Designing a minibinder against a sigma-70 family sigma factor

The starting design was a 79-residue minibinder that laid its first helix across a mostly helical surface of a sigma-70 family RNA polymerase sigma factor from Myxococcota. All structures and binding changes described here were predicted by computer, not observed in experiments.

Target, possibly a single domain: MLPSVVTEAENPERAQVERAQSGDREALGALLRQYGPGLYRSVLLPRLGSEAAAKDALSETYAKVVAKVHTFTWQDRGFYPWLRMVALRVALDHLRARKRLLVWSDEDVTREVERTETQTPLEQALSDHRDREAVKKRVEVALTKINPRYERAIRLRVLEEQPREAVAETLGVTPSTFDVLLHRAIQALKKQLEVRDG

Starting binder: MKKSSSKISSDELEFLLLDAYLRYILLGDDFEASIERIIKILSKKGQKEKAEKIKKLLEKYKSGEISILEFIEKAIKEA

Modelled complex:
Amino acid sequence: MLPSVVTEAENPERAQVERAQSGDREALGALLRQYGPGLYRSVLLPRLGSEAAAKDALSETYAKVVAKVHTFTWQDRGFYPWLRMVALRVALDHLRARKRLLVWSDEDVTREVERTETQTPLEQALSDHRDREAVKKRVEVALTKINPRYERAIRLRVLEEQPREAVAETLGVTPSTFDVLLHRAIQALKKQLEVRDG
Amino acid sequence: MKKSSSKISSDELEFLLLDAYLRYILLGDDFEASIERIIKILSKKGQKEKAEKIKKLLEKYKSGEISILEFIEKAIKEA
Repeated sequence: MLPSVVTEAENPERAQVERAQSGDREALGALLRQYGPGLYRSVLLPRLGSEAAAKDALSETYAKVVAKVHTFTWQDRGFYPWLRMVALRVALDHLRARKRLLVWSDEDVTREVERTETQTPLEQALSDHRDREAVKKRVEVALTKINPRYERAIRLRVLEEQPREAVAETLGVTPSTFDVLLHRAIQALKKQLEVRDG
Repeated sequence: MKKSSSKISSDELEFLLLDAYLRYILLGDDFEASIERIIKILSKKGQKEKAEKIKKLLEKYKSGEISILEFIEKAIKEA
């Protein structure tokens, strides 16, 4: 269906979306069932890192779509880019709730969404996901192969985005000592990623 | 009385680059946006030569000339 262009004939998806906007809950449900697996695989799971978190975010995405679908304005690129925007904001809000050191502003989230809407979204998103998933597995394996204290430092500071001082406290070191520990952790991970399988 | 900005050390730059990489690979963050923020920081701290080198590497990555791993390796080497 996407990115197939049906502009010369009546667009069934547009009609379905317009029915959903008019309160047809079956039409909205069908749209969510159609697109939900893709949102899960390409937006939520890669960002949130666990099936439990991604499933929770998908449910939240569905709830927000129900609340907001009436604000959608049809564009030639279809309904999916808007759905993706809603899912991305949910994912980024979950990551922000982990007390990220680097704060995503509303402007940053909007800019991220606008950038992805200008591409051929489904084909590009599926290709990007596949490439990233292969590298992700390699990085996850590398994390398990370095000193466990280094792995923990990276996971807390980078992946969970906890502030430097909070991670230092959790690890039982001063912030200055944590800076040295984190540097060593990053060097260990870098060296591990340079090692070939064999 | 002290000058308010100091240069980013090689160690700090390496961390920022690997942080951007790990956030993209493991969390799906916008890698290009993260690198652009690093370039801006380098420029604000007067490290314009390093900023330009990383910007050129980013353009090669965006064009497909180099992979993300090649980008990271070369960008860290420029640090």

Binder residues F15, L18, L22, I25 and L26 covered a largely nonpolar strip of the target that included V135, V139, V158, L159, L182 and I186. At its edges, binder E14 paired with target K190, and binder R23 with target E161.

The first step replaced Y to M at position 21, L to F at position 22 and R to M at position 23, and it underperformed the start badly in silico. These first-helix residues had touched target V139, V158, L189 and E161. The variant could not be placed reliably, but methionine cannot keep a salt bridge, and phenylalanine may have crowded the site.

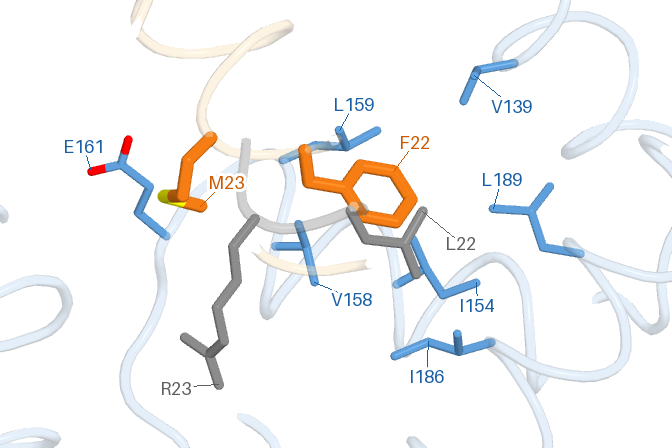
L to F at position 22 and R to M at position 23 near target V158, E161 and L189, with old side chains gray, new ones orange and target residues blue. In every panel, a dashed line is a polar contact in that particular model; the discussion ignores those that don't recur across predictions.

The next step combined F to L at position 15, I to M at position 25 and L to E at position 69. It underperformed by a wide margin in silico, with no dependable pose. Binder F15 had covered target V158, L182 and I186, so a smaller side chain may have left a gap. I25 had rested against target V135, K136 and V139, while L69, in the fourth helix, had no lasting contact.

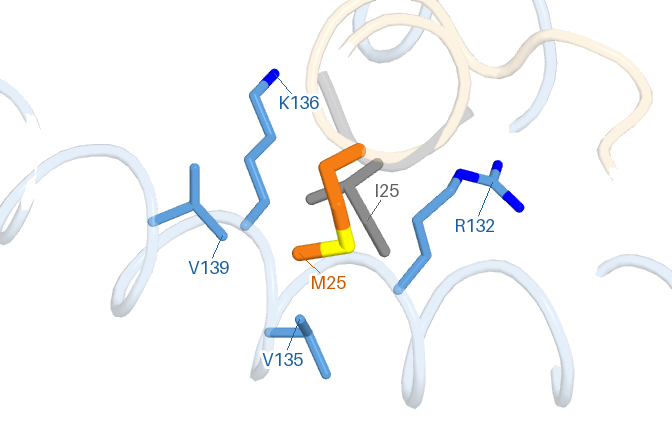
I to M at position 25, overlaid on the earlier pose, near target V135, K136 and V139.

With L to Y at position 18, Y to L at position 24 and L to E at position 27, the design greatly underperformed in silico. The original side chains had met target I186 and K190, R132, and L159, respectively. The new placement was uncertain, though a glutamate near target E160 and E161 could have been repelled.

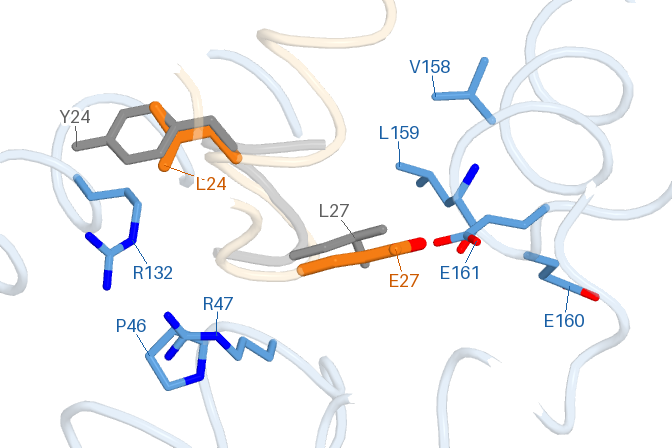
L to E at position 27 and Y to L at position 24, overlaid on the earlier pose, near target R132, L159 and E161.

E to L at position 14, L to K at position 26 and G to Q at position 28 together underperformed severely in silico. No trustworthy pose emerged. Leucine could not reproduce binder E14's bonds to target Q187 and K190, and lysine put a charge where L26 had met target V139 and L159. The loop residue G28 had bonded to target R47 through its backbone.

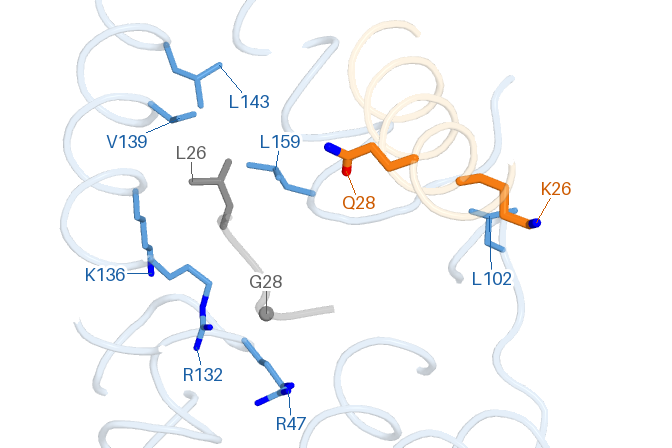
L to K at position 26 and G to Q at position 28, overlaid on the earlier pose, near target R47, K136 and V139.

Then came K to E at position 3, L to Y at position 26 and L to Y at position 27, which strongly outperformed the start in silico and became the running best. The pose shifted. Binder Y26 kept the leucine's contacts and added a hydrogen bond to target E140. Y27 reached target Y80, P81 and R84 and bonded to the backbone of L159. Tyrosine offers a broad ring with a polar tip, which plausibly suited this mixed surface. Position 3, in a loop, stayed clear of the target, although no replacement was tested separately.

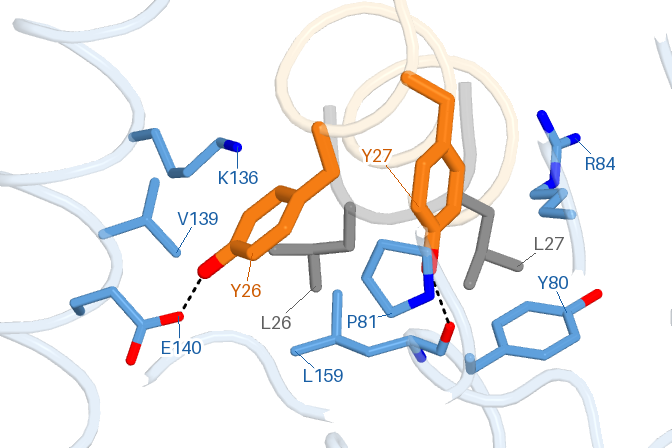
L to Y at positions 26 and 27 near target Y80, R84, E140 and L159.

I to V at position 25, G to P at position 28 and E to L at position 73 roughly matched the running best in silico and were not kept. Binder V25 still touched target V135 and K136 but lacked the backbone bond to R132, and P28 met target E117. In the fourth helix, L73 exchanged a like-charge approach to target E194 for packing. Gains and losses may have cancelled.

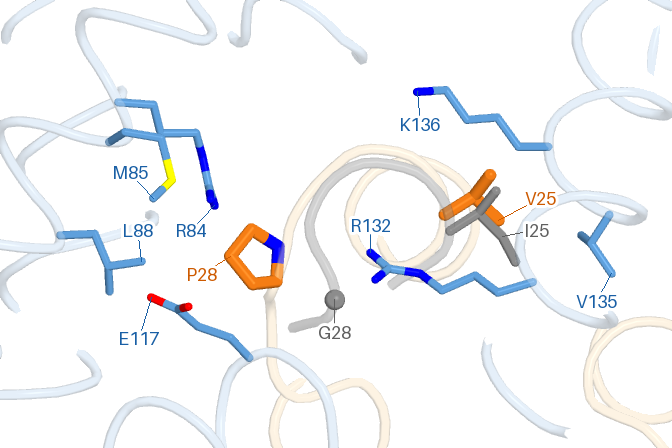
I to V at position 25 and G to P at position 28 near target E117, R132 and V135.

A single replacement, I to F at position 76, plainly outperformed the running best in silico and was carried forward. This fourth-helix isoleucine had made no lasting contact, whereas phenylalanine lay against target K190. A lysine's long hydrocarbon stem can support a ring, which probably explains the gain, even though binder E14 lost contact with target H183 and I186.

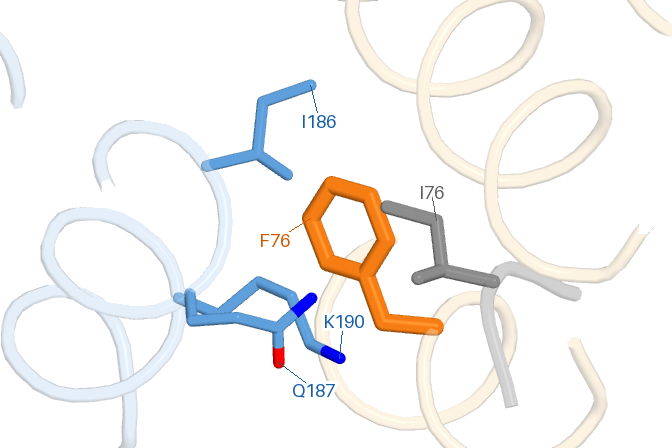
I to F at position 76 near target I186, Q187 and K190.

The following step made D to F at position 11, Y to L at position 21 and F to H at position 76, with little net change in silico, and was set aside. Binder F11 traded a hydrogen bond to target H183 for wider packing on L182, H183 and I186. L21 lost target V139 and only grazed V135. H76 still met target K190, consistent with another ring serving there.

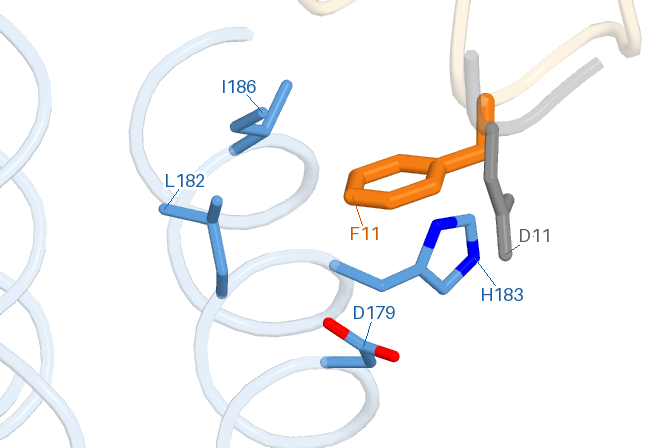
D to F at position 11 near target L182, H183 and I186.

Tested alone, I to V at position 25 came out about level in silico, so isoleucine stayed. Valine retained the backbone bond to target R132 and the contacts with V135 and K136, suggesting that isoleucine's extra carbon mattered little.

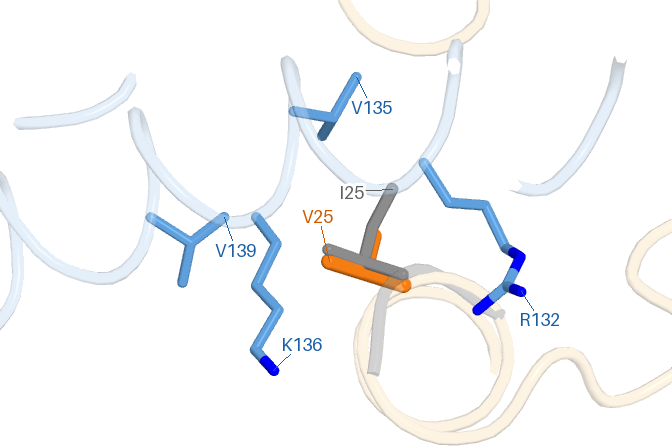
I to V at position 25 near target R132, V135 and K136.

E to D at position 14 made no appreciable difference in silico and was not adopted at this step. The shorter acid preserved both the hydrogen bond to target Q187 and the salt bridge to K190.

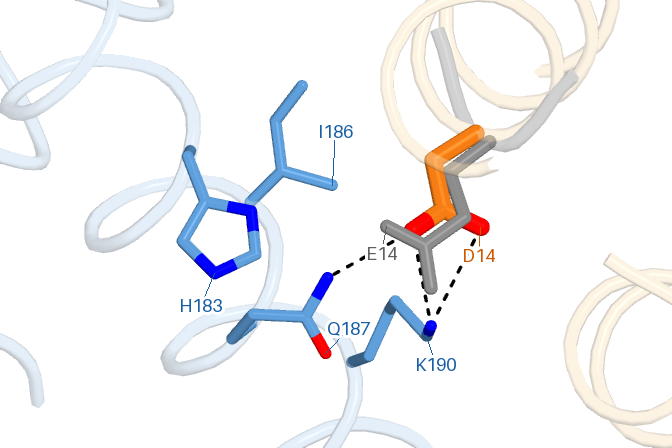
E to D at position 14 near target Q187 and K190.

The combination of F to Y at position 15, Y to R at position 26 and L to M at position 69 underperformed heavily in silico and yielded no reliable pose. A hydroxyl may have fitted poorly among binder F15's nonpolar partners, and arginine replaced Y26's ring with a positive charge near target K136. Binder L69 had by then been touching target V135 and R138.

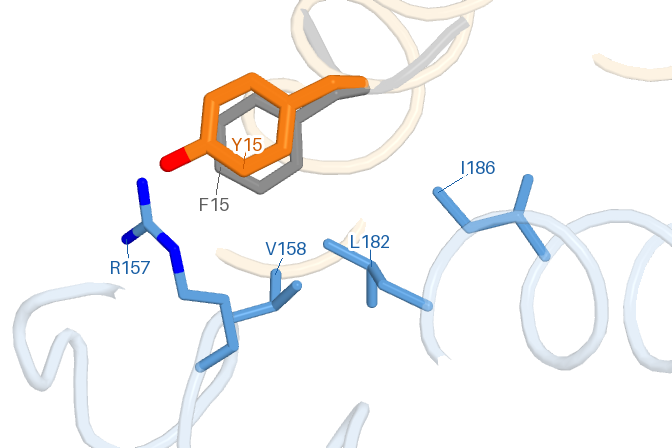
F to Y at position 15, overlaid on the earlier pose, near target V158, L182 and I186.

L to Q at position 18, Y to W at position 26 and E to H at position 73 produced a large underperformance in silico. The placement was doubtful, so explanations are tentative. Glutamine brought polarity to where binder L18 had met target I186 and L189, and tryptophan lacked the hydroxyl suited to target E140. Binder E73 had lain beside target E194.

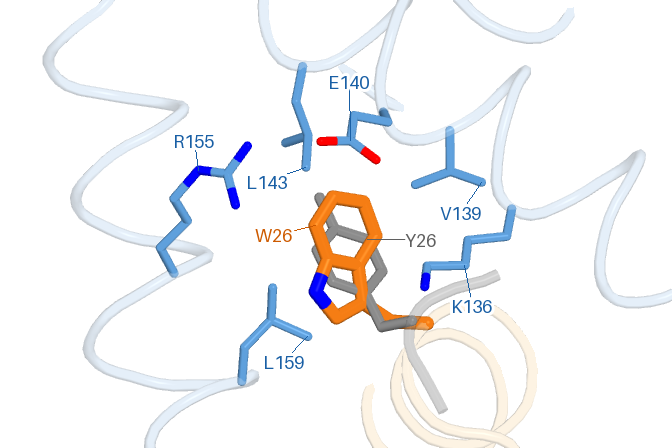
Y to W at position 26 near target V139, E140 and L159.

After E to T at position 14, F to Y at position 15 and Y to V at position 27, the design markedly underperformed in silico. In a shifted pose, binder T14 lost the bonds to target Q187 and K190, Y15 kept only target I186, and V27 merely brushed target R132. Binder D29 also lost its salt bridge to target R84. Both ends of the helix thus appeared to loosen.

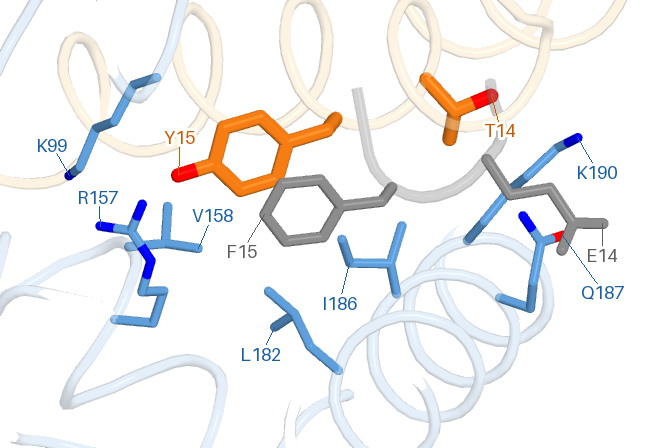
F to Y at position 15 and E to T at position 14 near target I186, Q187 and K190.

E to D at position 14, R to N at position 23 and G to R at position 64 clearly outperformed the running best in silico, and all were kept. Binder D14 preserved the glutamate's bonds, and R64, in a loop, had no stable target contact. R23 had been sitting near the similarly charged target R84, whereas N23 only skimmed R84, V158 and E161. Since aspartate alone had changed little, relief of that repulsion is a plausible cause, although position 64 may have contributed.

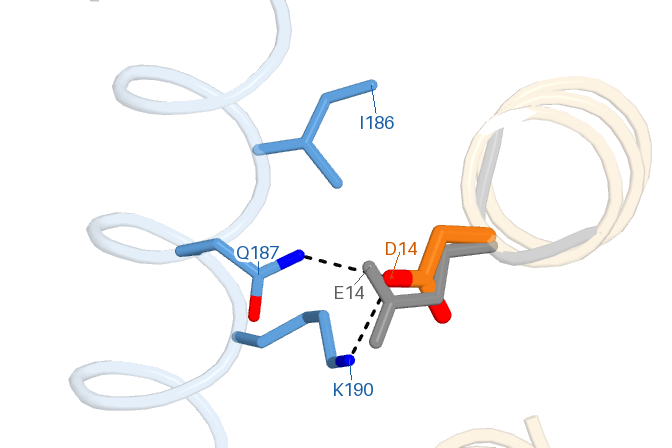
E to D at position 14, with the old binder overlaid on the new pose, near target Q187 and K190.

I to F at position 25, Y to S at position 26 and E to A at position 73 underperformed sharply in silico. The pose moved, and binder S26 lost the tyrosine's contacts, bonding instead to target R77 through its backbone. A73 no longer reached target E194. F25 added packing on target R132 and V139, apparently too little to compensate.

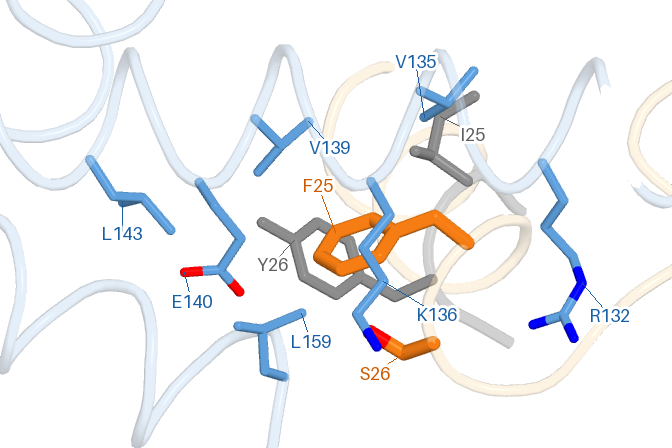
Y to S at position 26 and I to F at position 25 near target V135, V139 and E140.

A step with I to K at position 25, Y to L at position 26 and F to I at position 76 drastically underperformed in silico, leaving the pose unresolved. It removed the rings that had met target E140 and K190, and the new lysine may have been repelled by target R132 and K136.

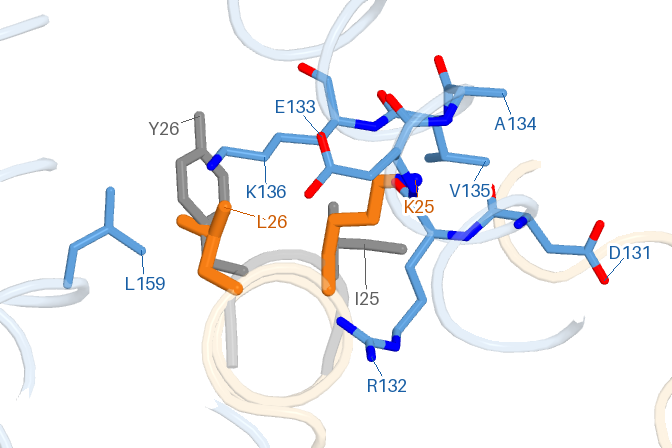
Y to L at position 26 and I to K at position 25, overlaid on the earlier pose, near target R132, V135 and K136.

The best design overall carried E3, D14, N23, Y26, Y27, R64 and F76. It far outperformed the start in silico, and its interface was predicted with confidence.

Final binder: MKESSSKISSDELDFLLLDAYLNYIYYGDDFEASIERIIKILSKKGQKEKAEKIKKLLEKYKSREISILEFIEKAFKEA

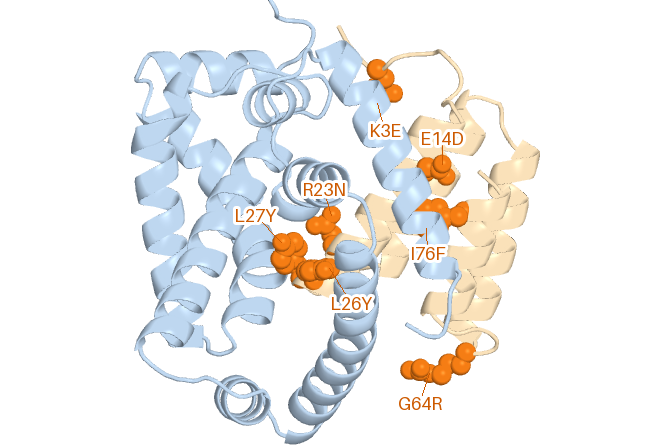
The whole final complex, with the target pale blue, the binder pale orange and side chains that differ from the start as orange spheres.

For this target, the predictions favored a nonpolar first-helix face, with binder F15, L18, L22 and either isoleucine or valine at position 25 covering the strip from target V135 to I186. They favored tyrosines at binder positions 26 and 27, bonding to target E140 and the L159 backbone. Around target K190, they favored an acid at binder position 14 and a ring at position 76, and near target R84, probably a neutral residue at position 23. The changes to avoid were losing the acid at position 14, replacing F15 or either tyrosine, and putting charged or polar side chains into the nonpolar face, though these warnings all came from combined replacements.